# Editing a minibinder against an *Acidianus infernus* nucleoside phosphorylase domain

The target was a nucleoside phosphorylase domain-containing protein from *Acidianus infernus*. Its binding site comprised a β-strand and flanking helices, with hydrophobic side chains bordered by polar and charged ones.

Target sequence: MHRIAQLHRRLKLLVRLKSLVLILIGNGVKLILRYGTAGSLNEKIKVGSYFIPIGVTHHDKSSLYQIIREDIMPALSPDLELAYKLYYFLKSQGLEVNYGTLFQSDDFYSEIHLKFDDAVDMESGTIFLLSKIHGIRSASLLIIANYKGKWINYEEIYRRDSEKVLDFLINFV

Starting 75-residue minibinder: MSDEEQKAEYALQFTDGGRIILFAIAPSLKVGIKIKKEIVDEFADENSKDKWKILVNGEPDDDYPYTLELRKVKN

The predicted pose of the binder on its target:
Amino acid sequence: MHRIAQLHRRLKLLVRLKSLVLILIGNGVKLILRYGTAGSLNEKIKVGSYFIPIGVTHHDKSSLYQIIREDIMPALSPDLELAYKLYYFLKSQGLEVNYGTLFQSDDFYSEIHLKFDDAVDMESGTIFLLSKIHGIRSASLLIIANYKGKWINYEEIYRRDSEKVLDFLINFV
Amino acid sequence: MSDEEQKAEYALQFTDGGRIILFAIAPSLKVGIKIKKEIVDEFADENSKDKWKILVNGEPDDDYPYTLELRKVKN
């Protein structure tokens, strides 16, 4: 029962990401910053560091394709000014931060056939796509929480840094 | 509340058990409160509705598993 409840919660949240973003957009939100987690696909991108995707690869047409309803695979990227200023802000705080390409997976399990991307998550590309469609600004800030299936306790990093990230955003706008 | 506070932009912070944290900028306090209510209505079930709390420029309560915070952007 505990495992079934956890799975049900994950499925609800994943299905509802579009609804969350649409509620924000429908109420006049012009800027969204994801502050989440990713897995590293690149040994040079260390667990415990930050990652800012500047491009997102996707291969599961079923989830992203259903949003765009076209045969063309969209180019998915953040707002350049937001991502750039966030990157240099984090460096100014003495934090390890990298940028690169991200694979958006619809499945948590991601066996390494992906030689091209530096990190993997499940949400950043969807946020970038909806932002582009609706003319709003977005970026993604990711804590690298795992590498090759080994996880850290990333909650301490959230607690350490979340007010710094919020303060950055408050001063950016 | 002053007219200036009602017109100020507010940052929303969404937390759901550490799975997704998302920041957004609401164009006013009134809109920020409306967004929070709509999110609670969409995502909260009957057993969790009473546990949501609107915090305006305040600290999160550790007893609440679901928080939406509003933080004034300027001043």
């Amino acid at each position: 029962m505990h495992r079934i409840a956890q799975l049900h919660r994950r499925l609800k949240l994943l299905v509802r990401l579009k609804s969350l973003v649409l509620i924000l957009i429908g109420n006049g939100v012009k800027l969204i910053l994801r502050y989440g987690t990713a897995g590293s696909l690149n040994e040079k991108i260390k667990v415990g560091s930050y990652f800012i995707p500047i491009g997102v690869t996707h291969h599961d047409k079923s989830s992203l394709y259903q949003i765009i309803r076209e045969d063309i695979m969209p180019a998915l990227s953040p707002d350049l000014e937001l991502a750039y200023k966030l990157y240099y802000f984090l460096k100014s705080q003495g934090l390890e931060v990298n940028y690169g390409t991200l694979f958006q997976s619809d499945d948590f399990y991601s066996e390494i056939h992906l030689k091209f991307d530096d990190a993997v998550d499940m949400e950043s590309g969807t946020i970038f796509l909806l932002s582009k469609i609706h003319g709003i600004r977005s970026a993604s800030l990711l804590i690298i929480a795992n590498y090759k299936g080994k996880w850290i306790n990333y909650e301490e990093i959230y607690r350490r840094d979340s007010e710094k990230v919020l303060d950055f955003l408050i001063n950016f706008v | 509340m002053s007219d200036e506070e009602q017109k100020a932009e507010y940052a929303l912070q969404f937390t759901d058990g550490g799975r997704i944290i998302l920041f957004a900028i609401a164009p006013s306090l009134k809109v920020g409160i409306k967004i929070k209510k709509e999110i609670v209505d969409e995502f909260a079930d009957e057993n969790s509705k009473d546990k949501w709390k609107i915090l305006v420029n305040g600290e999160p309560d550790d007893d609440y598993p679901y928080t939406l915070e509003l933080r004034k952007v300027k001043n």

Initially, the binder's second strand paired with the backbone of target Leu31, Leu33 and Tyr35. Its second helix lay along target Arg16 to Asn27, and its fourth strand met the target's C-terminal helix.

All structures and binding effects described here were computed, not measured. Each design was compared with the baseline, the best design up to that point, and edits always refer to the binder.

## Design 1

G17V+R71V was predicted to leave binding essentially unchanged, so the starting baseline stood. Binder Val17 made no steady contact. Binder Val71 kept target Leu166 but lost the arginine's salt bridge to target Glu163 and its packing on Ile170. The contacts did not explain why these losses were tolerated.

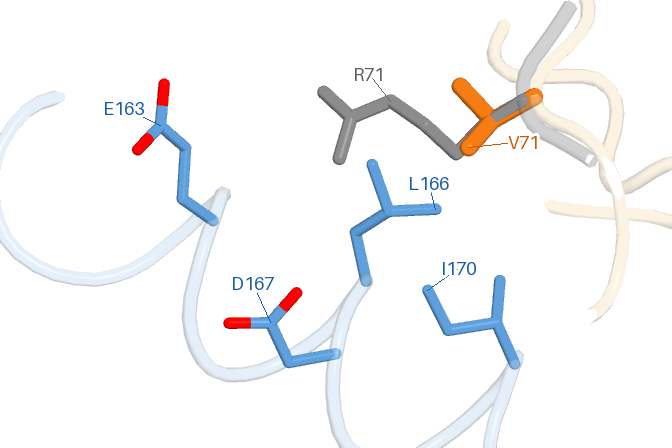
R71V with target Glu163, Leu166, Asp167 and Ile170, showing the old side chain in gray, the new in orange and target residues in blue. Dashes in these pictures mark polar contacts in a single prediction; the text goes by what most predictions agree on, which may be fewer bonds.

## Design 2

I20T+I21T was predicted to improve binding and became the baseline. On the binder's second strand, Thr20 packed against target Tyr35, where isoleucine had lacked a steady contact, while Thr21 preserved the backbone hydrogen bond to that tyrosine. Threonine retains isoleucine's strand-favoring branched shape with less bulk, which may have eased the fit.

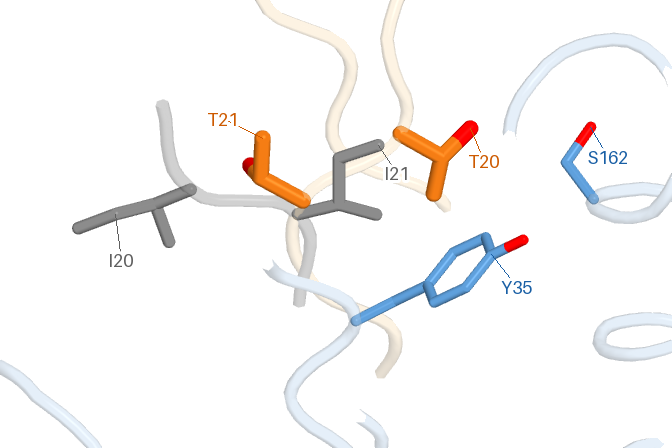
I20T+I21T with target Tyr35 and Ser162, the old binder overlaid on the new pose.

## Design 3

A26V+D63N+E69R was computed to be highly favorable, and all three edits were carried forward. On the binder's fourth strand, Arg69 replaced a glutamate that had no steady partner, forming a salt bridge with target Glu163 and packing on Leu166. Binder Val26 still only grazed the target, and Asn63 made no lasting contact.

Salt bridges also appeared from binder Asp16 to target Arg16 and from binder Arg71 to target Asp167. Reversing the charge beside an acidic patch was a plausible explanation, although that edit was never tested alone.

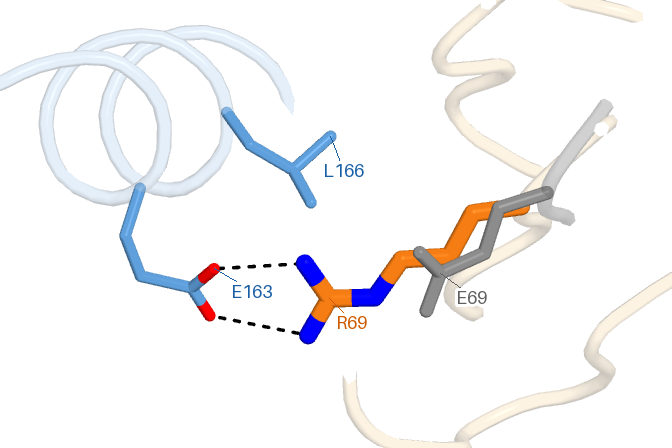
E69R with target Glu163 and Leu166.

## Design 4

R19W+A24F was predicted to destabilize the complex greatly and was discarded. Binder Arg19, on the second strand, had hydrogen-bonded to target Tyr154, packed on Tyr158 and paired with Glu155; tryptophan instead met target Arg9 and Leu13. Binder Phe24 added hydrophobic packing, but neighboring Ile25 lost its backbone bond to target Leu31, suggesting disturbed strand pairing.

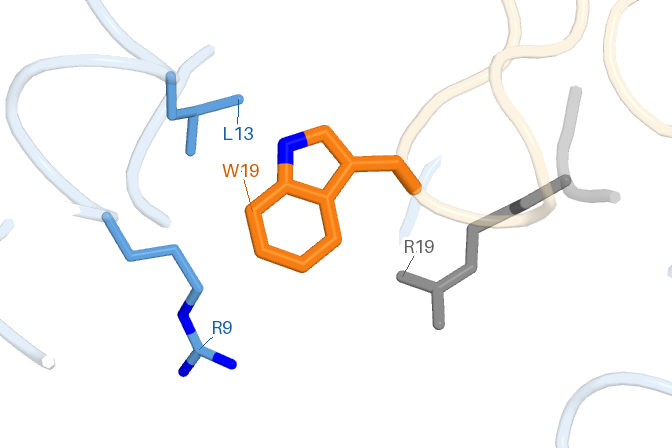
R19W with target Arg9 and Leu13, the old binder overlaid on the new pose.

## Design 5

With A11Y+F14M on the first strand, the design was expected to be a much weaker binder. Binder Tyr11 packed against target Leu166 and Ile170, which alanine had only brushed, and binder Met14 retained target Leu20. Binder Arg71 lost contact with target Ile170, so the tyrosine may have displaced existing packing.

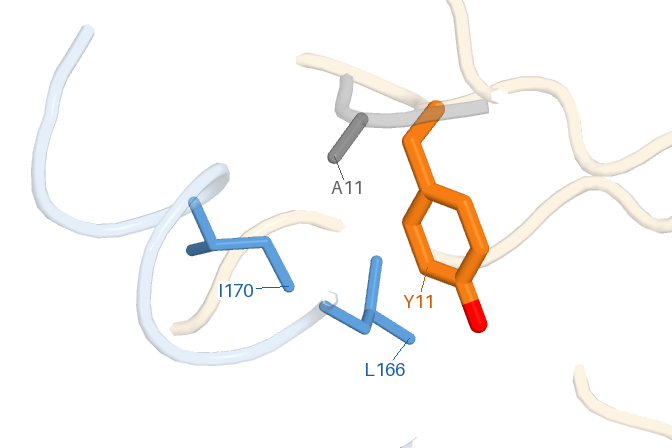
A11Y beside target Leu166 and Ile170.

## Design 6

V31K+V73Y was computed to be unfavorable. Binder Lys31 still touched target Asn27, and binder Tyr73 extended its loop's packing from target Val173 to Ile170. However, hydrogen bonds from binder Lys34 to target Asn27 and from binder Lys74 to target Ile170 disappeared, perhaps outweighing the gain.

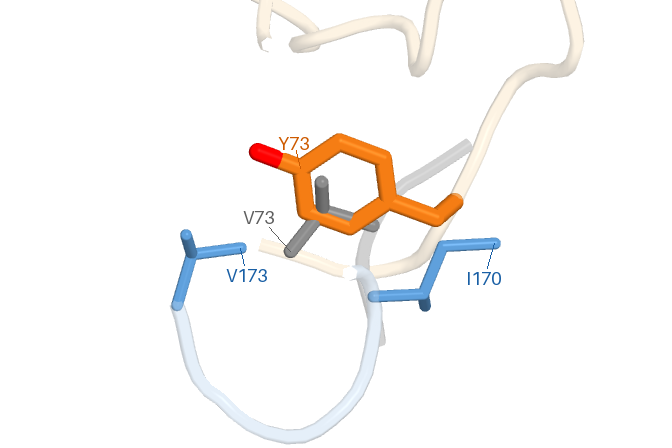
V73Y with target Ile170 and Val173.

## Design 7

Q13L+F23Y was predicted to impair binding severely. Binder Leu13 touched target Leu166 as glutamine had. Binder Tyr23 kept phenylalanine's contacts with target Leu33, Tyr35, Val165, Leu166 and Leu169 and added a hydrogen bond to the Ser162 backbone. Burying a hydroxyl in this hydrophobic pocket may have cost more than that bond repaid.

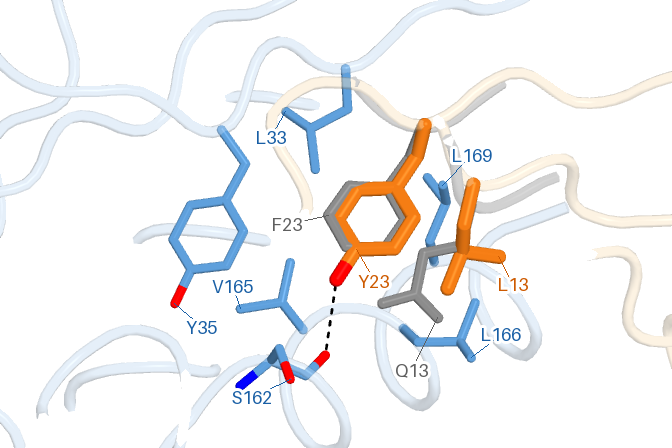
Q13L+F23Y with target Leu33, Tyr35, Ser162, Val165, Leu166 and Leu169.

## Design 8

For T20L+I39L, the computed effect was strongly unfavorable. Binder residue 20 left target Tyr35 for Tyr158, while binder Leu39 retained target Leu20 and Ile23. Binder Arg19 lost its packing on target Tyr158 and approached the like-charged target Arg9, suggesting that the larger neighbor had crowded it.

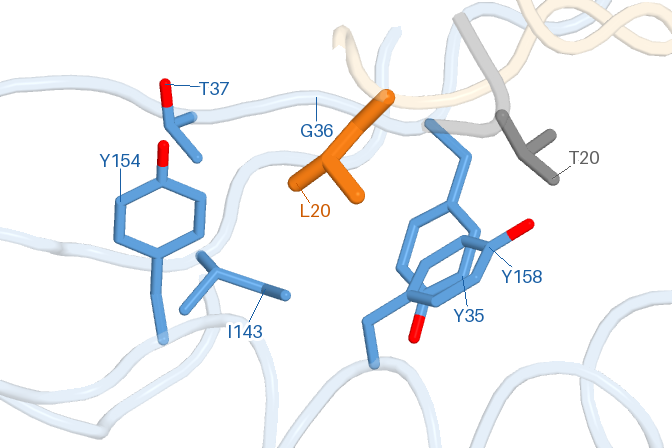
T20L with target Tyr35, Gly36, Thr37, Ile143, Tyr154 and Tyr158, the old binder overlaid on the new pose.

## Design 9

E9R+E38D+F43Y was computed to be about neutral and was not adopted. Binder Arg9 gained a hydrogen bond to the backbone of target Val173, and binder Asp38 kept the bond to target Asn27. Binder Tyr43 exchanged packing for hydrogen bonds with target Arg16 and Ser19. Gains and losses may have balanced.

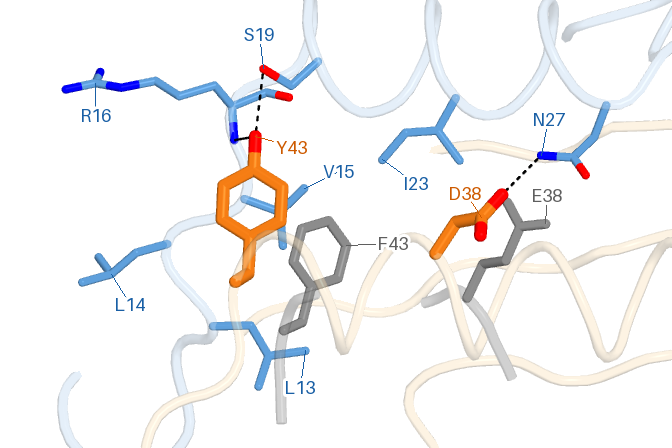
E38D+F43Y with target Leu13, Leu14, Val15, Arg16, Ser19, Ile23 and Asn27.

## Design 10

P27S+I35W was predicted to destabilize the complex. Binder Ser27 remained peripheral, and Trp35, on the second helix, met target Leu24 and Asn27 just as isoleucine had. The contacts offered no clear cause, though removing proline can loosen a loop.

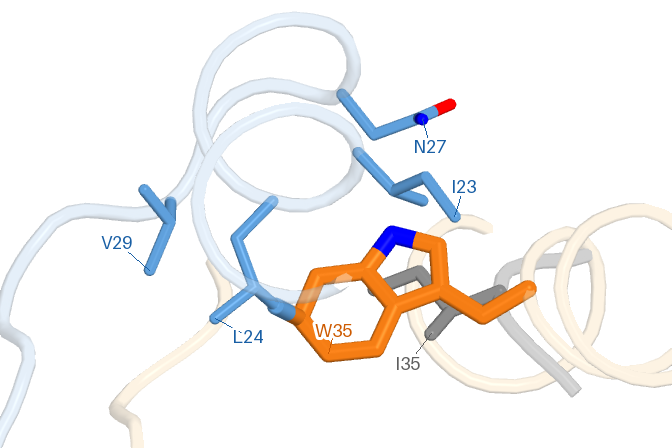
I35W among target Ile23, Leu24, Asn27 and Val29.

## Design 11

The I25K+I35N design was expected to be a weaker binder. Binder Lys25 preserved strand pairing but traded packing on target Val173 for a hydrogen bond to the Phe172 backbone. Binder Asn35 bonded to target Asn27 but lost Leu24. The new polar contacts may have compensated poorly for lost hydrophobic burial.

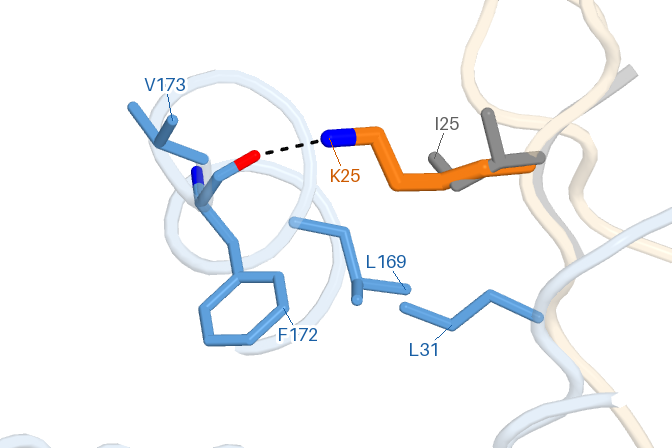
I25K with target Leu31, Leu169, Phe172 and Val173.

## Design 12

Q13M+F14L+A24M was predicted to impair binding greatly. Binder Met13 retained target Leu166, but binder Leu14 lost the ring's contact with target Leu20. Binder Met24 packed on target Leu24 and Val29, which alanine had scarcely reached, and possibly displaced binder Leu22, which lost target Leu24.

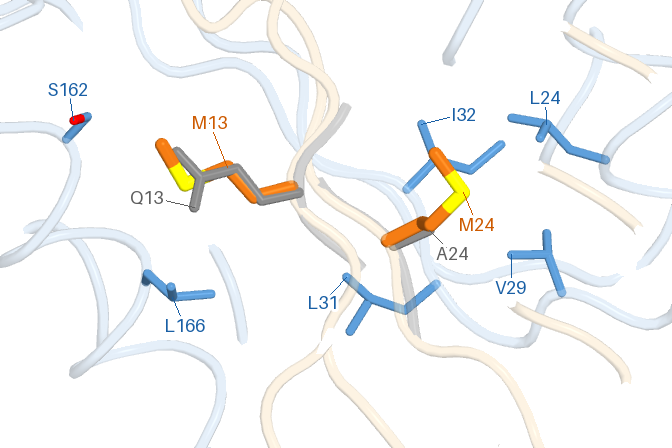
Q13M+A24M with target Leu24, Val29, Leu31, Ile32, Ser162 and Leu166.

## Design 13

L22Y+I35S was computed to be very unfavorable. Binder Tyr22 reached new partners, including a hydrogen bond to target Glu123, but abandoned target Leu20 and Leu24. Binder Ser35 bonded to target Asn27 and also lost Leu24. Uncovering this hydrophobic helix face was a plausible cause.

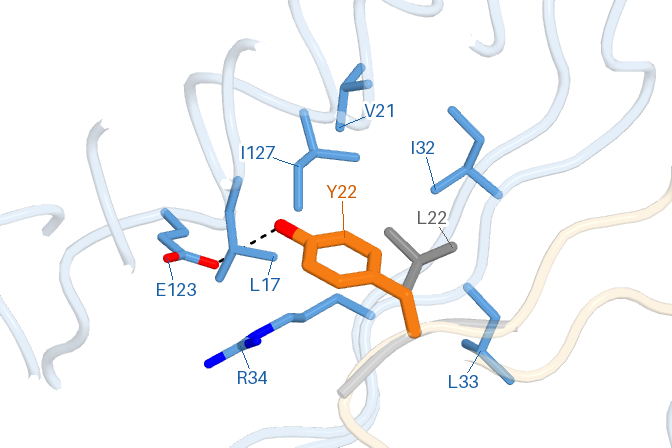
L22Y with target Leu17, Val21, Ile32, Leu33, Arg34, Glu123 and Ile127.

## Design 14

R19K+T20I+P27K gave what was expected to be a far weaker binder. Binder Lys19 kept the salt bridge to target Glu155 but lost Tyr154 and Tyr158, suggesting that arginine's flat guanidinium group offered more than charge. Binder residue 20 also moved from target Tyr35 to Leu13, while binder Lys27 gained target Lys30.

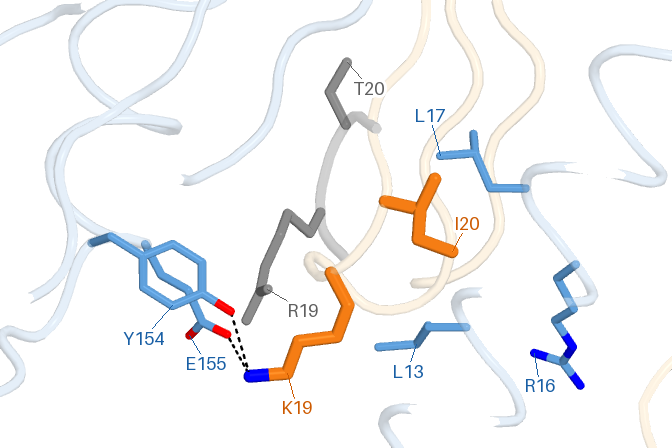
R19K+T20I with target Leu13, Arg16, Leu17, Tyr154 and Glu155, the old binder overlaid on the new pose.

## Design 15

R19M+T21D was predicted to impair binding. Binder Met19 retained packing on target Tyr154 and Tyr158 but lacked arginine's hydrogen bond and salt bridge. Binder Asp21 kept its backbone bond while placing a charge against target Leu13. Either change could have been costly.

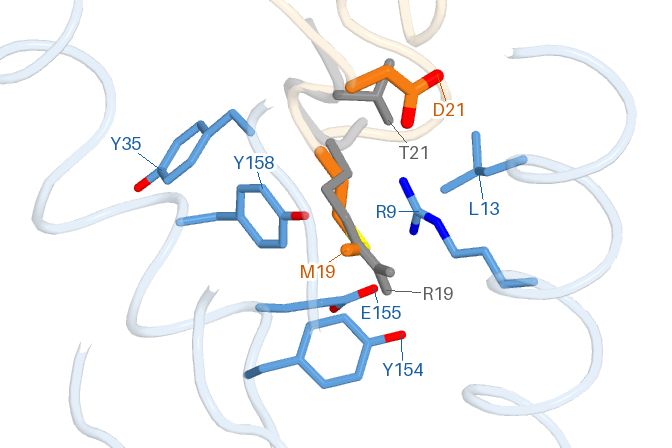
R19M+T21D with target Arg9, Leu13, Tyr35, Tyr154, Glu155 and Tyr158.

## Design 16

K36F+I54S was predicted to stabilize the complex and became the baseline. Neither position, on the binder's second helix and third strand respectively, steadily touched the target before or after. Binder Ile25 gained packing and a backbone hydrogen bond with target Lys30, so the effect may have been indirect, through a small structural adjustment.

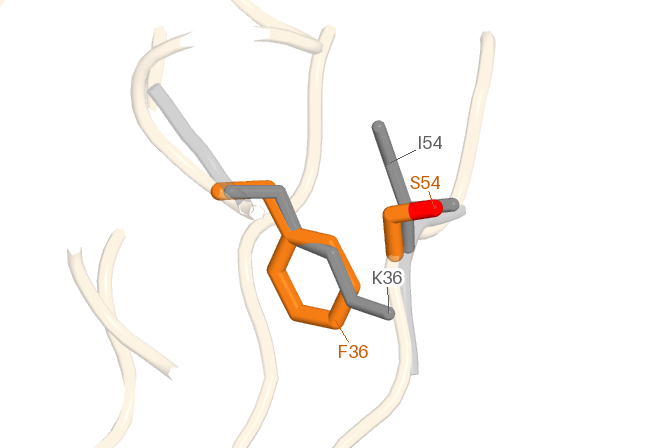
K36F+I54S, with no target residue near enough to draw.

## Design 17

T20S+T21W+F23V was computed to be strongly unfavorable. Binder residues 21 and 23 kept their backbone bonds, but Ser20 only skimmed target Tyr35. Of the pocket that phenylalanine had filled, binder Val23 packed only on target Leu169. The smaller side chains probably left gaps.

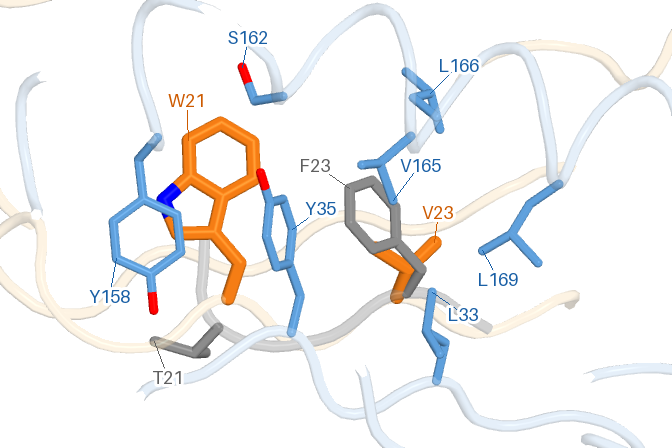
T21W+F23V with target Leu33, Tyr35, Tyr158, Ser162, Val165, Leu166 and Leu169.

## Design 18

I39V+R69T was predicted to destabilize the complex severely. Binder Val39 kept target Ile23 but lost Leu20, and binder Thr69 lost both the salt bridge to target Glu163 and the packing on Leu166. Both replacements were apparently too short, and threonine also lacked the complementary charge.

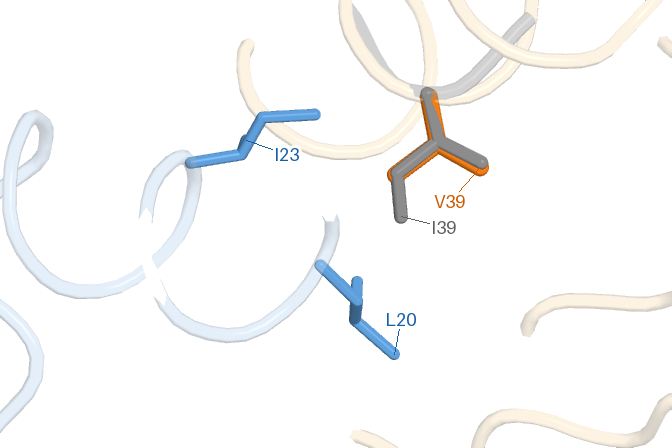
I39V with target Leu20 and Ile23.

## What the target wants from a binder

Design 16 was the best overall. It carried I20T+I21T+A26V+K36F+I54S+D63N+E69R and was expected to be a much stronger binder than the starting design.

Final sequence: MSDEEQKAEYALQFTDGGRTTLFAIVPSLKVGIKIFKEIVDEFADENSKDKWKSLVNGEPDDNYPYTLRLRKVKN

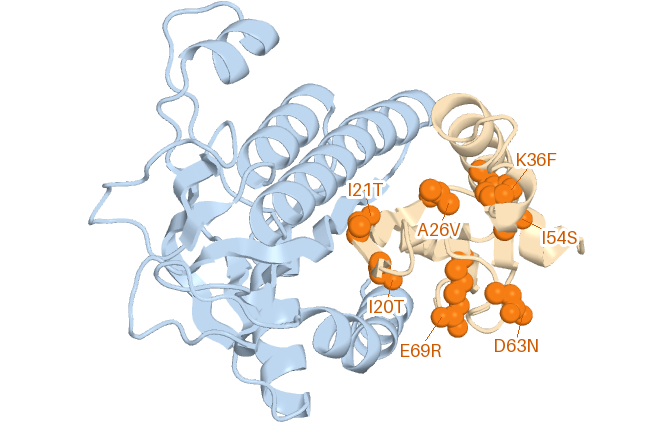
The final complex, with the target in pale blue, the binder in pale orange and side chains that differ from the start as orange spheres.

The predictions favored a binder strand paired with the backbone of target Lys30, Leu31, Leu33 and Tyr35. Along the binder strand, they favored Arg19 for combined polar and packing contacts, compact threonines at 20 and 21, aliphatic Leu22 and Ile25, a small residue at 24, and Phe23 to fill the hydrophobic pocket.

On one flank, the preferred models covered target Leu20, Ile23 and Leu24 with hydrophobic binder residues Phe14, Ile35, Ile39 and Phe43, while binder Lys34 and Glu38 hydrogen-bonded to target Asn27. On the other, they placed long, positive side chains, binder Arg69 and Arg71, against the acidic patch of target Glu163 and Asp167.

The predictions generally disfavored enlarging binder positions 20 and 24, shrinking 23, 39 or 69, and adding polar groups at 22, 23, 25 or 35, even when new hydrogen bonds formed. Because edits were always tested in combination, these single-position preferences remain inferences.